The starting design is a 76-residue minibinder that lays two helices and a loop against the MATH domain of zebrafish TNF receptor-associated factor 6.

Target: QGIYVWRVENFSHHLRNQEAGQPIVLHSPPFYTGRPGYKLCLRLHLQTPSAPRCSNFISLFVHTMQGEFDSQLSWPLQGTIRLAVLDQVEGQHHIEVMETKPDLQAFQRPTVMRNPKGFGYVTFLHLQALRQRGFVKEDVLLVRCEV

Starting design: MTKEEINKKVGDDLFFIKEELRKNPNNEKLKKALKITKKYRDEFFIIYEDFSLKPKELSEEKYKELKKTVEKILKQ

Computed backbone of the complex, before any changes:
């Protein structure tokens, strides 16, 4: 399979809190890329202390997690990762395609439940695009990950 | 400029190029500008807990070179 869609509900609440200066960091439910497959989760933030100058962007990262199949999988994780925010009106999705990098700790087999190193973009999607496009519908943002 | 500031500027550049391309989807100059700016950003893959760049190859000088190249491509 390898495709997961994360429903980020109550999005206006998160955006309002970010505008009030509150850091917003959200983690998706964990998901598997297959059976057997890697266990992953997504991390989205609107404002993070580690990159305060990039607060006009949604940041999006993928994290490896300790999973049921890890001993029979190849490490580091290698392949193509597609991250998207779905356009729920016109279907013109915001997609970023990434290749893994085997020398990064983000792709090593994690030694704790969730790898603290993620891989993605601090500047994944400009917040102005949310105001101009149909990414949010019925207060839900849809985030897709394909590995 | 710091690596964080360069990252923000490249992100803003990509946003503005993409918005112009939405208005003019067949503009080959904009497509080329998008491609080289994305290539530059992809060398800037950002790990949450550190800002990972190719340290000596990616500098403010290389960002200025990117900007000059993009401006030349987009110039009439």
């Amino acid at each position: 399979q390898g495709i997961y869609v994360w429903r980020v509900e109550n999005f206006s609440h998160h955006l309002r809190n970010q505008e009030a200066g509150q850091p917003i960091v959200l983690h998706s439910p964990p998901f598997y890329t297959g059976r057997p497959g890697y266990k992953l989760c997504l991390r989205l933030h609107l404002q993070t202390p580690s990159a305060p100058r990039c607060s006009n962007f949604i940041s999006l990262f993928v994290h490896t997690m300790q999973g049921e199949f890890d001993s029979q999988l190849s490490w580091p994780l290698q392949g193509t990762i597609r991250l998207a925010v779905l356009d729920q009106v016109e279907g013109q999705h915001h997609i970023e395609v990434m290749e893994t990098k085997p020398d990064l700790q983000a792709f090593q087999r994690p030694t704790v439940m969730r790898n603290p190193k993620g891989f993605g973009y601090v500047t994944f999607l400009h917040l102005q695009a949310l105001r101009q496009r149909g990414f949010v519908k019925e207060d839900v943002l849809l985030v897709r990950c394909e590995v | 400029m710091t690596k964080e500031e360069i990252n923000k500027k490249v992100g803003d550049d990509l946003f503005f190029i993409k918005e112009e391309l939405r208005k003019n989807p067949n503009n080959e100059k904009l497509k080329k500008a998008l491609k080289i700016t994305k290539k530059y950003r992809d060398e800037f893959f950002i790990i949450y807990e550190d800002f990972s760049l190719k340290p000596k190859e990616l500098s403010e000088e290389k960002y200025k070179e990117l900007k000059k190249t993009v401006e030349k491509i987009l110039k009439q």

On binder helix 1, Glu5 pairs with target Arg53, and Phe15 rests against target His126, Gln128 and Ala129. Helix 2 meets target Glu96 and Tyr121, and the following loop reaches target Pro116 and Lys117. All structures and outcomes here are computed predictions, not laboratory measurements. Mutations are always in the binder, and the partners named for a binder residue belong to the target.

## Trial 1

Problem: Glu19 grazes target Gln132, and loop residue Tyr48 grazes Gly118. What do E19Q and Y48D achieve?

Solution: The ranking holds steady, so the start remains the baseline. Gln19 hydrogen-bonds to Gln132 and Asp48 pairs with Arg43, but losses elsewhere, including Asp50's salt bridge to Lys117, may cancel the gains.

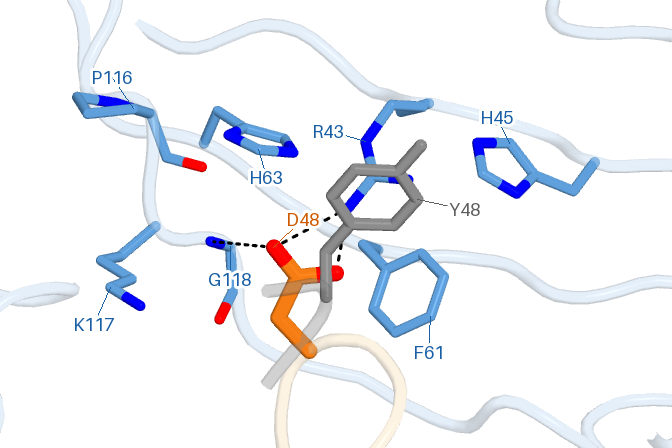
Y48D, old side chain gray and new orange, with target residues including Arg43 and Gly118 in blue. Only one of the repeated predictions is pictured each time, with dashes for its possible hydrogen bonds; only those that persist from model to model count as bonds in the text.

## Trial 2

Problem: Asn7 brushes target Val122 and Thr123, loop residue Ile46 brushes Phe119 and Val122, and Lys62 in helix 3 has no steady partner. How do N7Q, I46G and K62E fare?

Solution: The design ranks worse. Gln7 leans on Val122, but the binder shifts and Asp12 loses its hydrogen bond to His126, a possible cause.

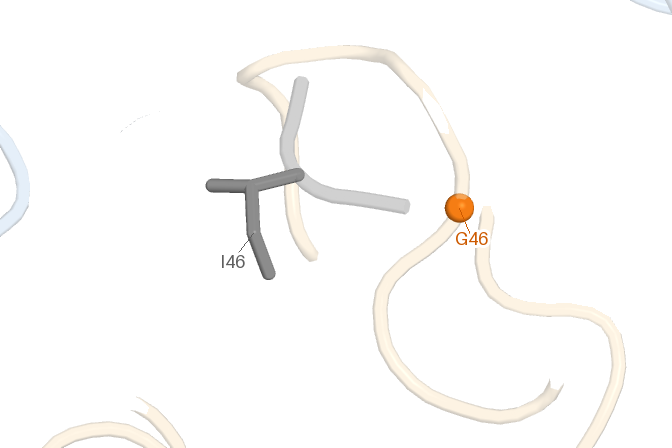
I46G, with the old binder overlaid on the new pose.

## Trial 3

Problem: Lys8 lies loosely near target Arg53 and Cys54, while Glu49 rests on Pro116. What follows from K8D and E49D?

Solution: Computed binding hardly changes. Asp8 hydrogen-bonds to the Cys54 backbone and Asp49 pairs with Arg43, favorable-looking contacts that leave the tie unexplained.

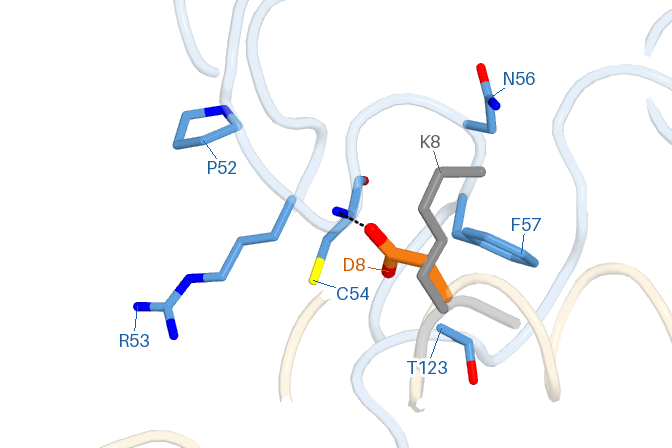
K8D beside target Arg53, Cys54 and Asn56.

## Trial 4

Problem: Along helix 1, Lys8 and Gly11 skim target Phe57 and Thr123, and Arg22 meets the like-charged Arg133. What do K8N, G11D and R22E do?

Solution: The design ranks far worse and cannot be placed reliably on the target. Aspartate may not fit where glycine sat, but no mutation can be singled out.

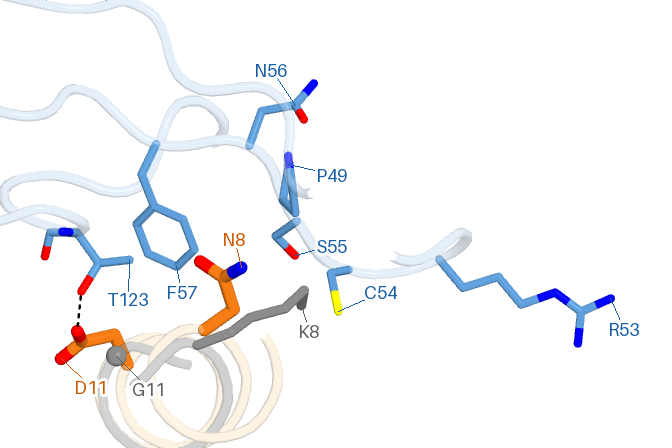
K8N and G11D with target Cys54, Phe57 and Thr123.

## Trial 5

Problem: Arg22 sits against target Arg133, while Ile46 and Tyr48 lightly touch Phe119 and Gly118, respectively. How do R22K, I46G and Y48D compare with the baseline?

Solution: They come out about level. Lys22 keeps the like-charge contact, and Asp48's new backbone hydrogen bond with Gly118 may be offset by Asp50 losing its bridge to Lys117.

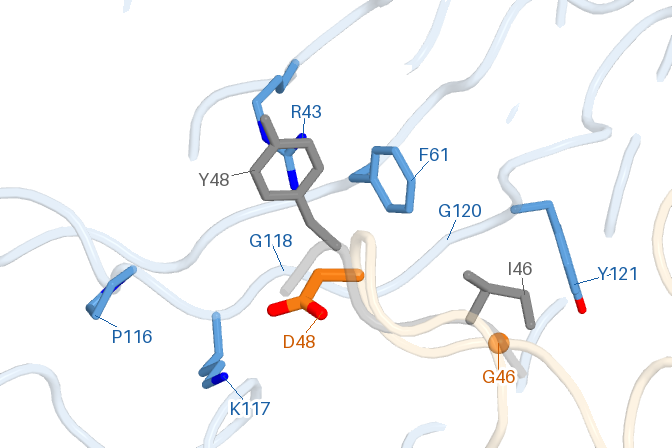
Y48D and I46G near target Lys117, Gly118 and Gly120.

## Trial 6

Problem: Phe44 in helix 2 has no lasting partner, and loop residue Ile47 just reaches target Phe61 and Gly118. What happens with F44M and I47P?

Solution: Computed binding goes down. Pro47 nestles against Phe61, Phe119 and Gly120, but the binder moves. Proline restricts the backbone and lacks an amide hydrogen, which may suit this loop poorly.

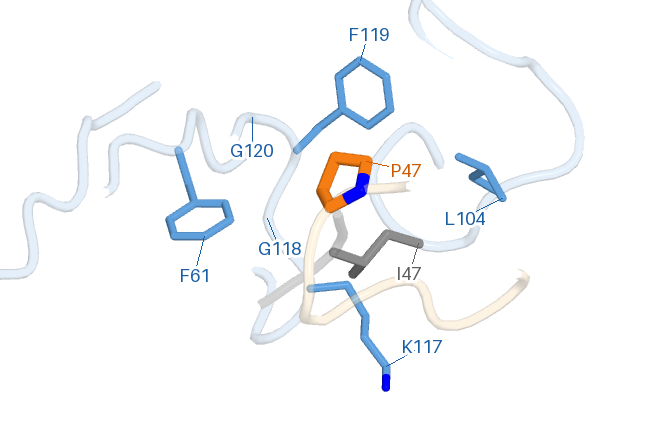
I47P with target Phe61, Phe119 and Gly120.

## Trial 7

Problem: Asp12 hydrogen-bonds to target Asn56 and His126 and touches Phe57, while Ile46 skims Phe119 and Val122. What do D12E and I46L bring?

Solution: The pair ranks slightly better and becomes the baseline. Glu12 keeps the same partners, while Leu46 settles against Met98, Phe119, Gly120 and Tyr121. Covering this largely hydrophobic patch plausibly helps, though neither mutation is tested alone.

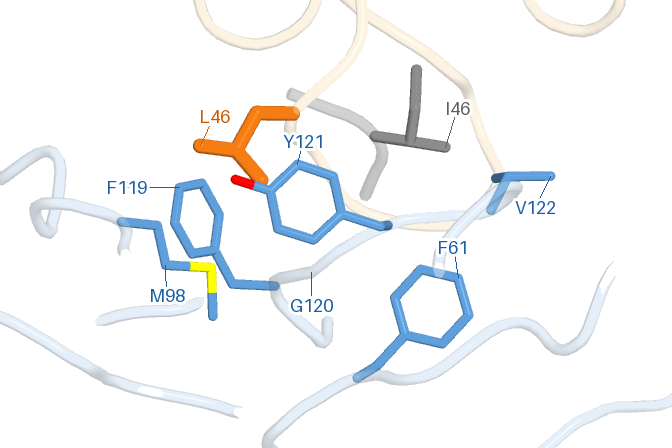
I46L with target Met98, Phe119 and Tyr121.

## Trial 8

Problem: Phe45 in helix 2 now only brushes target Gly120, and loop residue Phe51 has no steady contact. How do F45H and F51V fare?

Solution: They come out behind in the prediction. His45 hydrogen-bonds to the Gly120 backbone, but the pose changes, perhaps at a cost: Leu46 leaves Met98 and Glu12 loses its bond to His126.

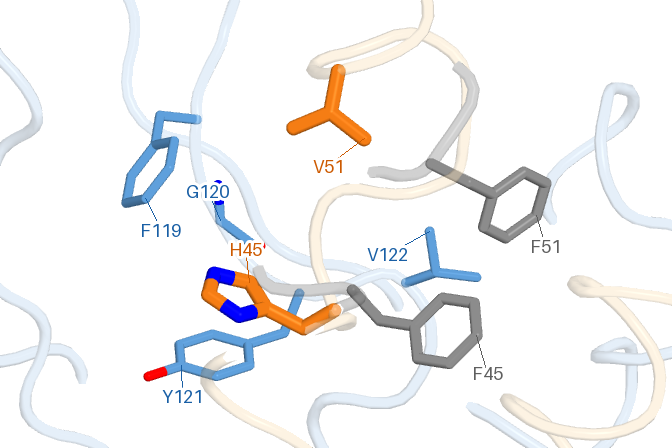
F45H and F51V, with target Phe119 through Val122.

## Trial 9

Problem: Asn7 grazes target Val122 and Thr123, and Glu12 engages Asn56, Phe57 and His126. What follows from N7L and E12D?

Solution: The result is inferior by the score. Leu7 meets Val122, but Asp12 keeps only His126. The binder also shifts, drawing Leu46 off Met98 and Phe119, which may explain the drop.

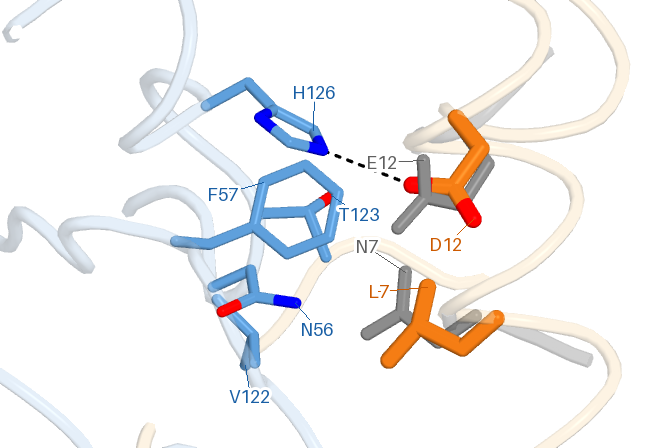
E12D and N7L near target Asn56, Val122 and His126.

## Trial 10

Problem: Arg22 contacts target Gln92 and Arg133, Arg41 pairs with Glu96 beside Tyr121, and Ile47 lies loosely near Phe119. What do R22Y, R41K and I47V do?

Solution: They are expected to reduce affinity. Tyr22 hydrogen-bonds to Glu90 and Val47 meets Phe119, but in the altered pose Lys41 lacks the Glu96 bridge and Leu46 loses hydrophobic contacts. These losses probably outweigh the gains.

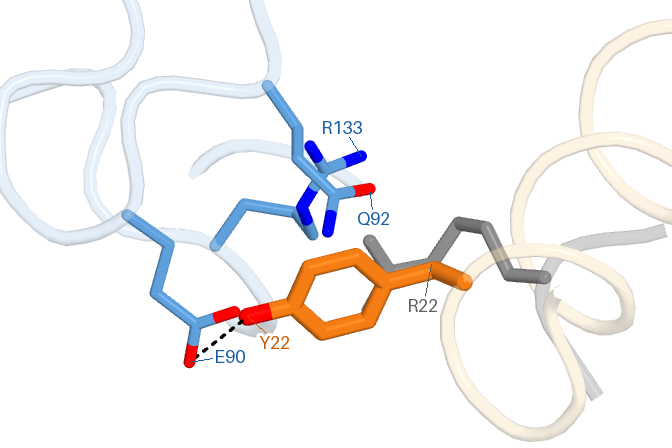
R22Y with target Glu90, Gln92 and Arg133.

## Trial 11

Problem: Lys8 lies against target Arg53, Lys18 contacts His94 and Glu96, and Glu49 pairs with Arg43. How do K8E, K18R and E49D compare?

Solution: Computed binding goes up, and all three join the baseline. Glu8 forms a salt bridge with Arg53 and hydrogen-bonds to the Cys54 backbone, while Arg18 and Asp49 keep their predecessors' partners. The charge reversal may matter most, with glutamate reaching a bridge that Asp8 missed in trial 3, but its effect is not isolated.

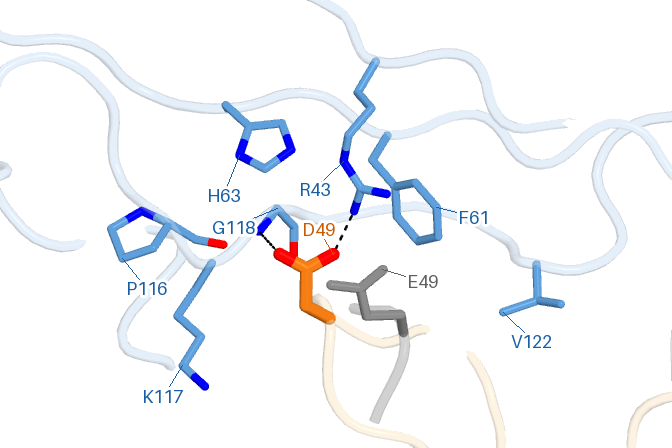
E49D near target Arg43, Phe61 and Lys117.

## Trial 12

Problem: Asn7 skims target Cys54, Val122 and Thr123, and Ile47 shares a backbone hydrogen bond with Gly120. What happens with N7L and I47G?

Solution: The design comes out ahead in the prediction and becomes the baseline. Leu7 fits closely against those three residues, and Gly47 keeps the backbone bond. Added nonpolar packing may help, but N7L was also in the setback of trial 9, so context or glycine's flexibility may matter.

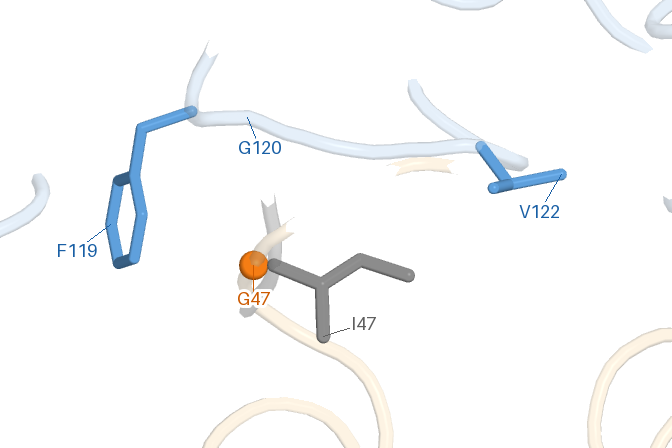
I47G beside target Phe119, Gly120 and Val122.

## Trial 13

Problem: Arg18 pairs with target Glu96 beside His94, Asp50 grazes Ser50 and Lys117, and Phe51 rests on Ala51. What do R18Y, D50I and F51D bring?

Solution: This combination ranks worse. Ile50 reaches Gln47 and Val122, but Asp51 gives up Ala51, and Tyr18 offers Glu96 only a hydrogen bond. Losing that charge pair may contribute.

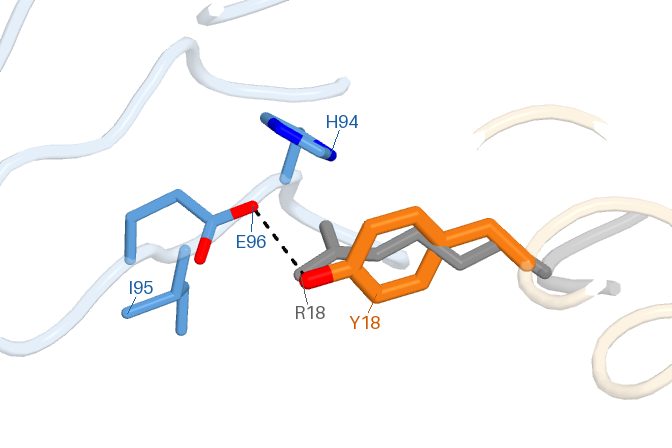
R18Y with target His94, Ile95 and Glu96.

## Trial 14

Problem: Glu12 contacts target Phe57 and His126, and Asp49 engages Arg43, Ser50 and Phe61. How do E12N and D49E fare?

Solution: Predicted affinity is essentially unchanged, and the baseline stays. Asn12 still hydrogen-bonds to His126 and Glu49 still pairs with Arg43, suggesting some tolerance for side-chain length.

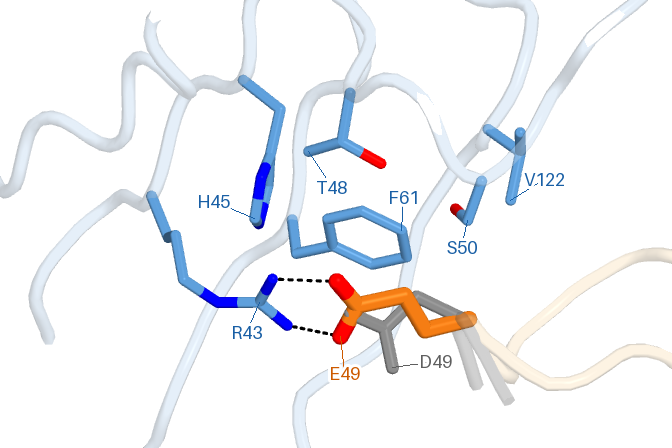
D49E near target Arg43, His45 and Phe61.

## Trial 15

Problem: Asp42 brushes target Tyr121, and Leu46 covers Met98 and Phe119 through Tyr121. What follows from D42M and L46I?

Solution: The pair falls behind in the prediction. Met42 makes only glancing contacts, and Ile46 retains just Phe119. Branching nearer the backbone probably fits this patch less well.

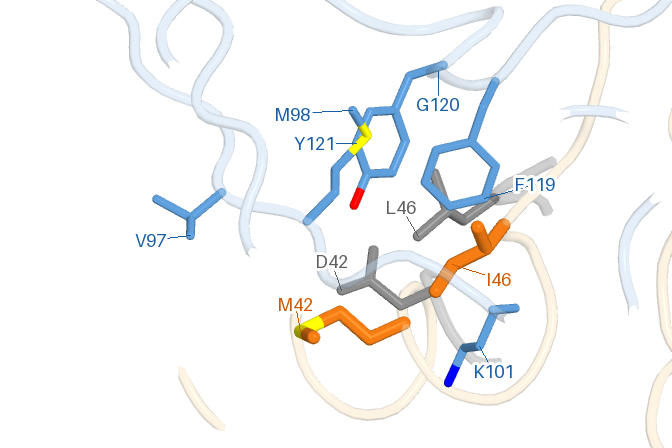
L46I and D42M with target Met98, Phe119 and Tyr121.

## Trial 16

Problem: Val10 in helix 1 and loop residue Asn27 lack steady partners, while Asp50 grazes target Ser50 and Lys117. What do V10T, N27D and D50Y do?

Solution: The design ranks about the same and is not kept. Thr10 and Asp27 find no partners, and Tyr50 only skims His45 and Val122, so these sites seem peripheral.

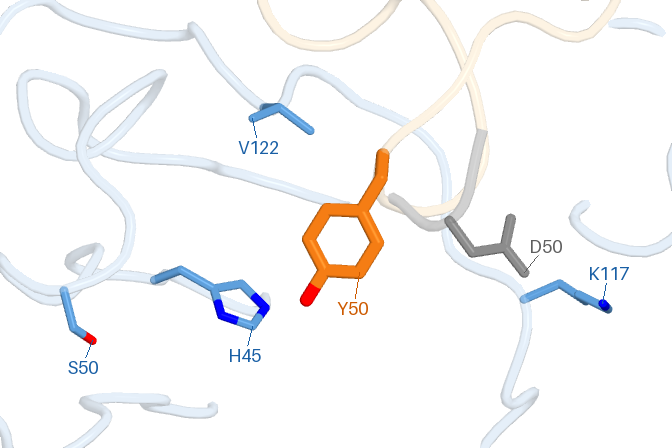
D50Y near target His45, Ser50 and Val122.

## What the target wants

The best design comes from trial 12. It carries N7L, K8E, D12E, K18R, I46L, I47G and E49D, ranks far better than the start, and has a confidently predicted interface.

Final design: MTKEEILEKVGEDLFFIREELRKNPNNEKLKKALKITKKYRDEFFLGYDDFSLKPKELSEEKYKELKKTVEKILKQ

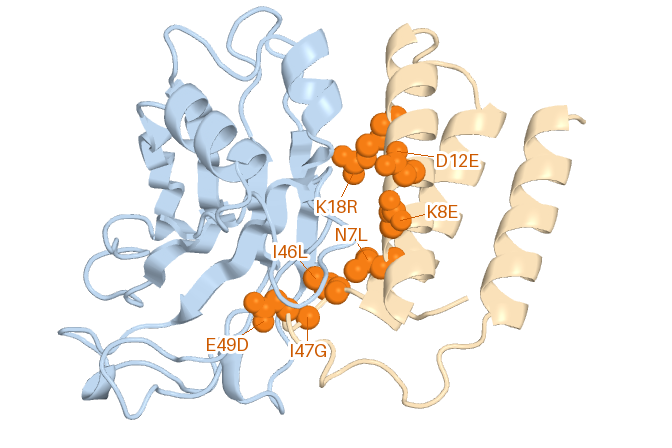
The final complex, target pale blue and binder pale orange, with side chains that differ from the start as orange spheres.

On binder helix 1, the predictions favor acidic residues around target Arg53, notably Glu8, with Leu7 against Cys54, Val122 and Thr123. They also favor a hydrogen-bonding side chain at position 12 for His126, with Phe15 packed nearby, and arginines at 18 and 41 facing Glu96.

In the binder loop, they favor leucine at 46 over target Met98, Phe119 and Tyr121, a backbone at 47 able to bond to Gly120, and either acid at 49 for Arg43. Binder Tyr48 and Leu53 add packing against Phe119.

Changes to avoid include aspartate at 11, isoleucine at 46, proline at 47, replacing Phe45 and Phe51 together, and breaking the bridges to target Glu96. Each appears only alongside other mutations, so these cautions are inferences.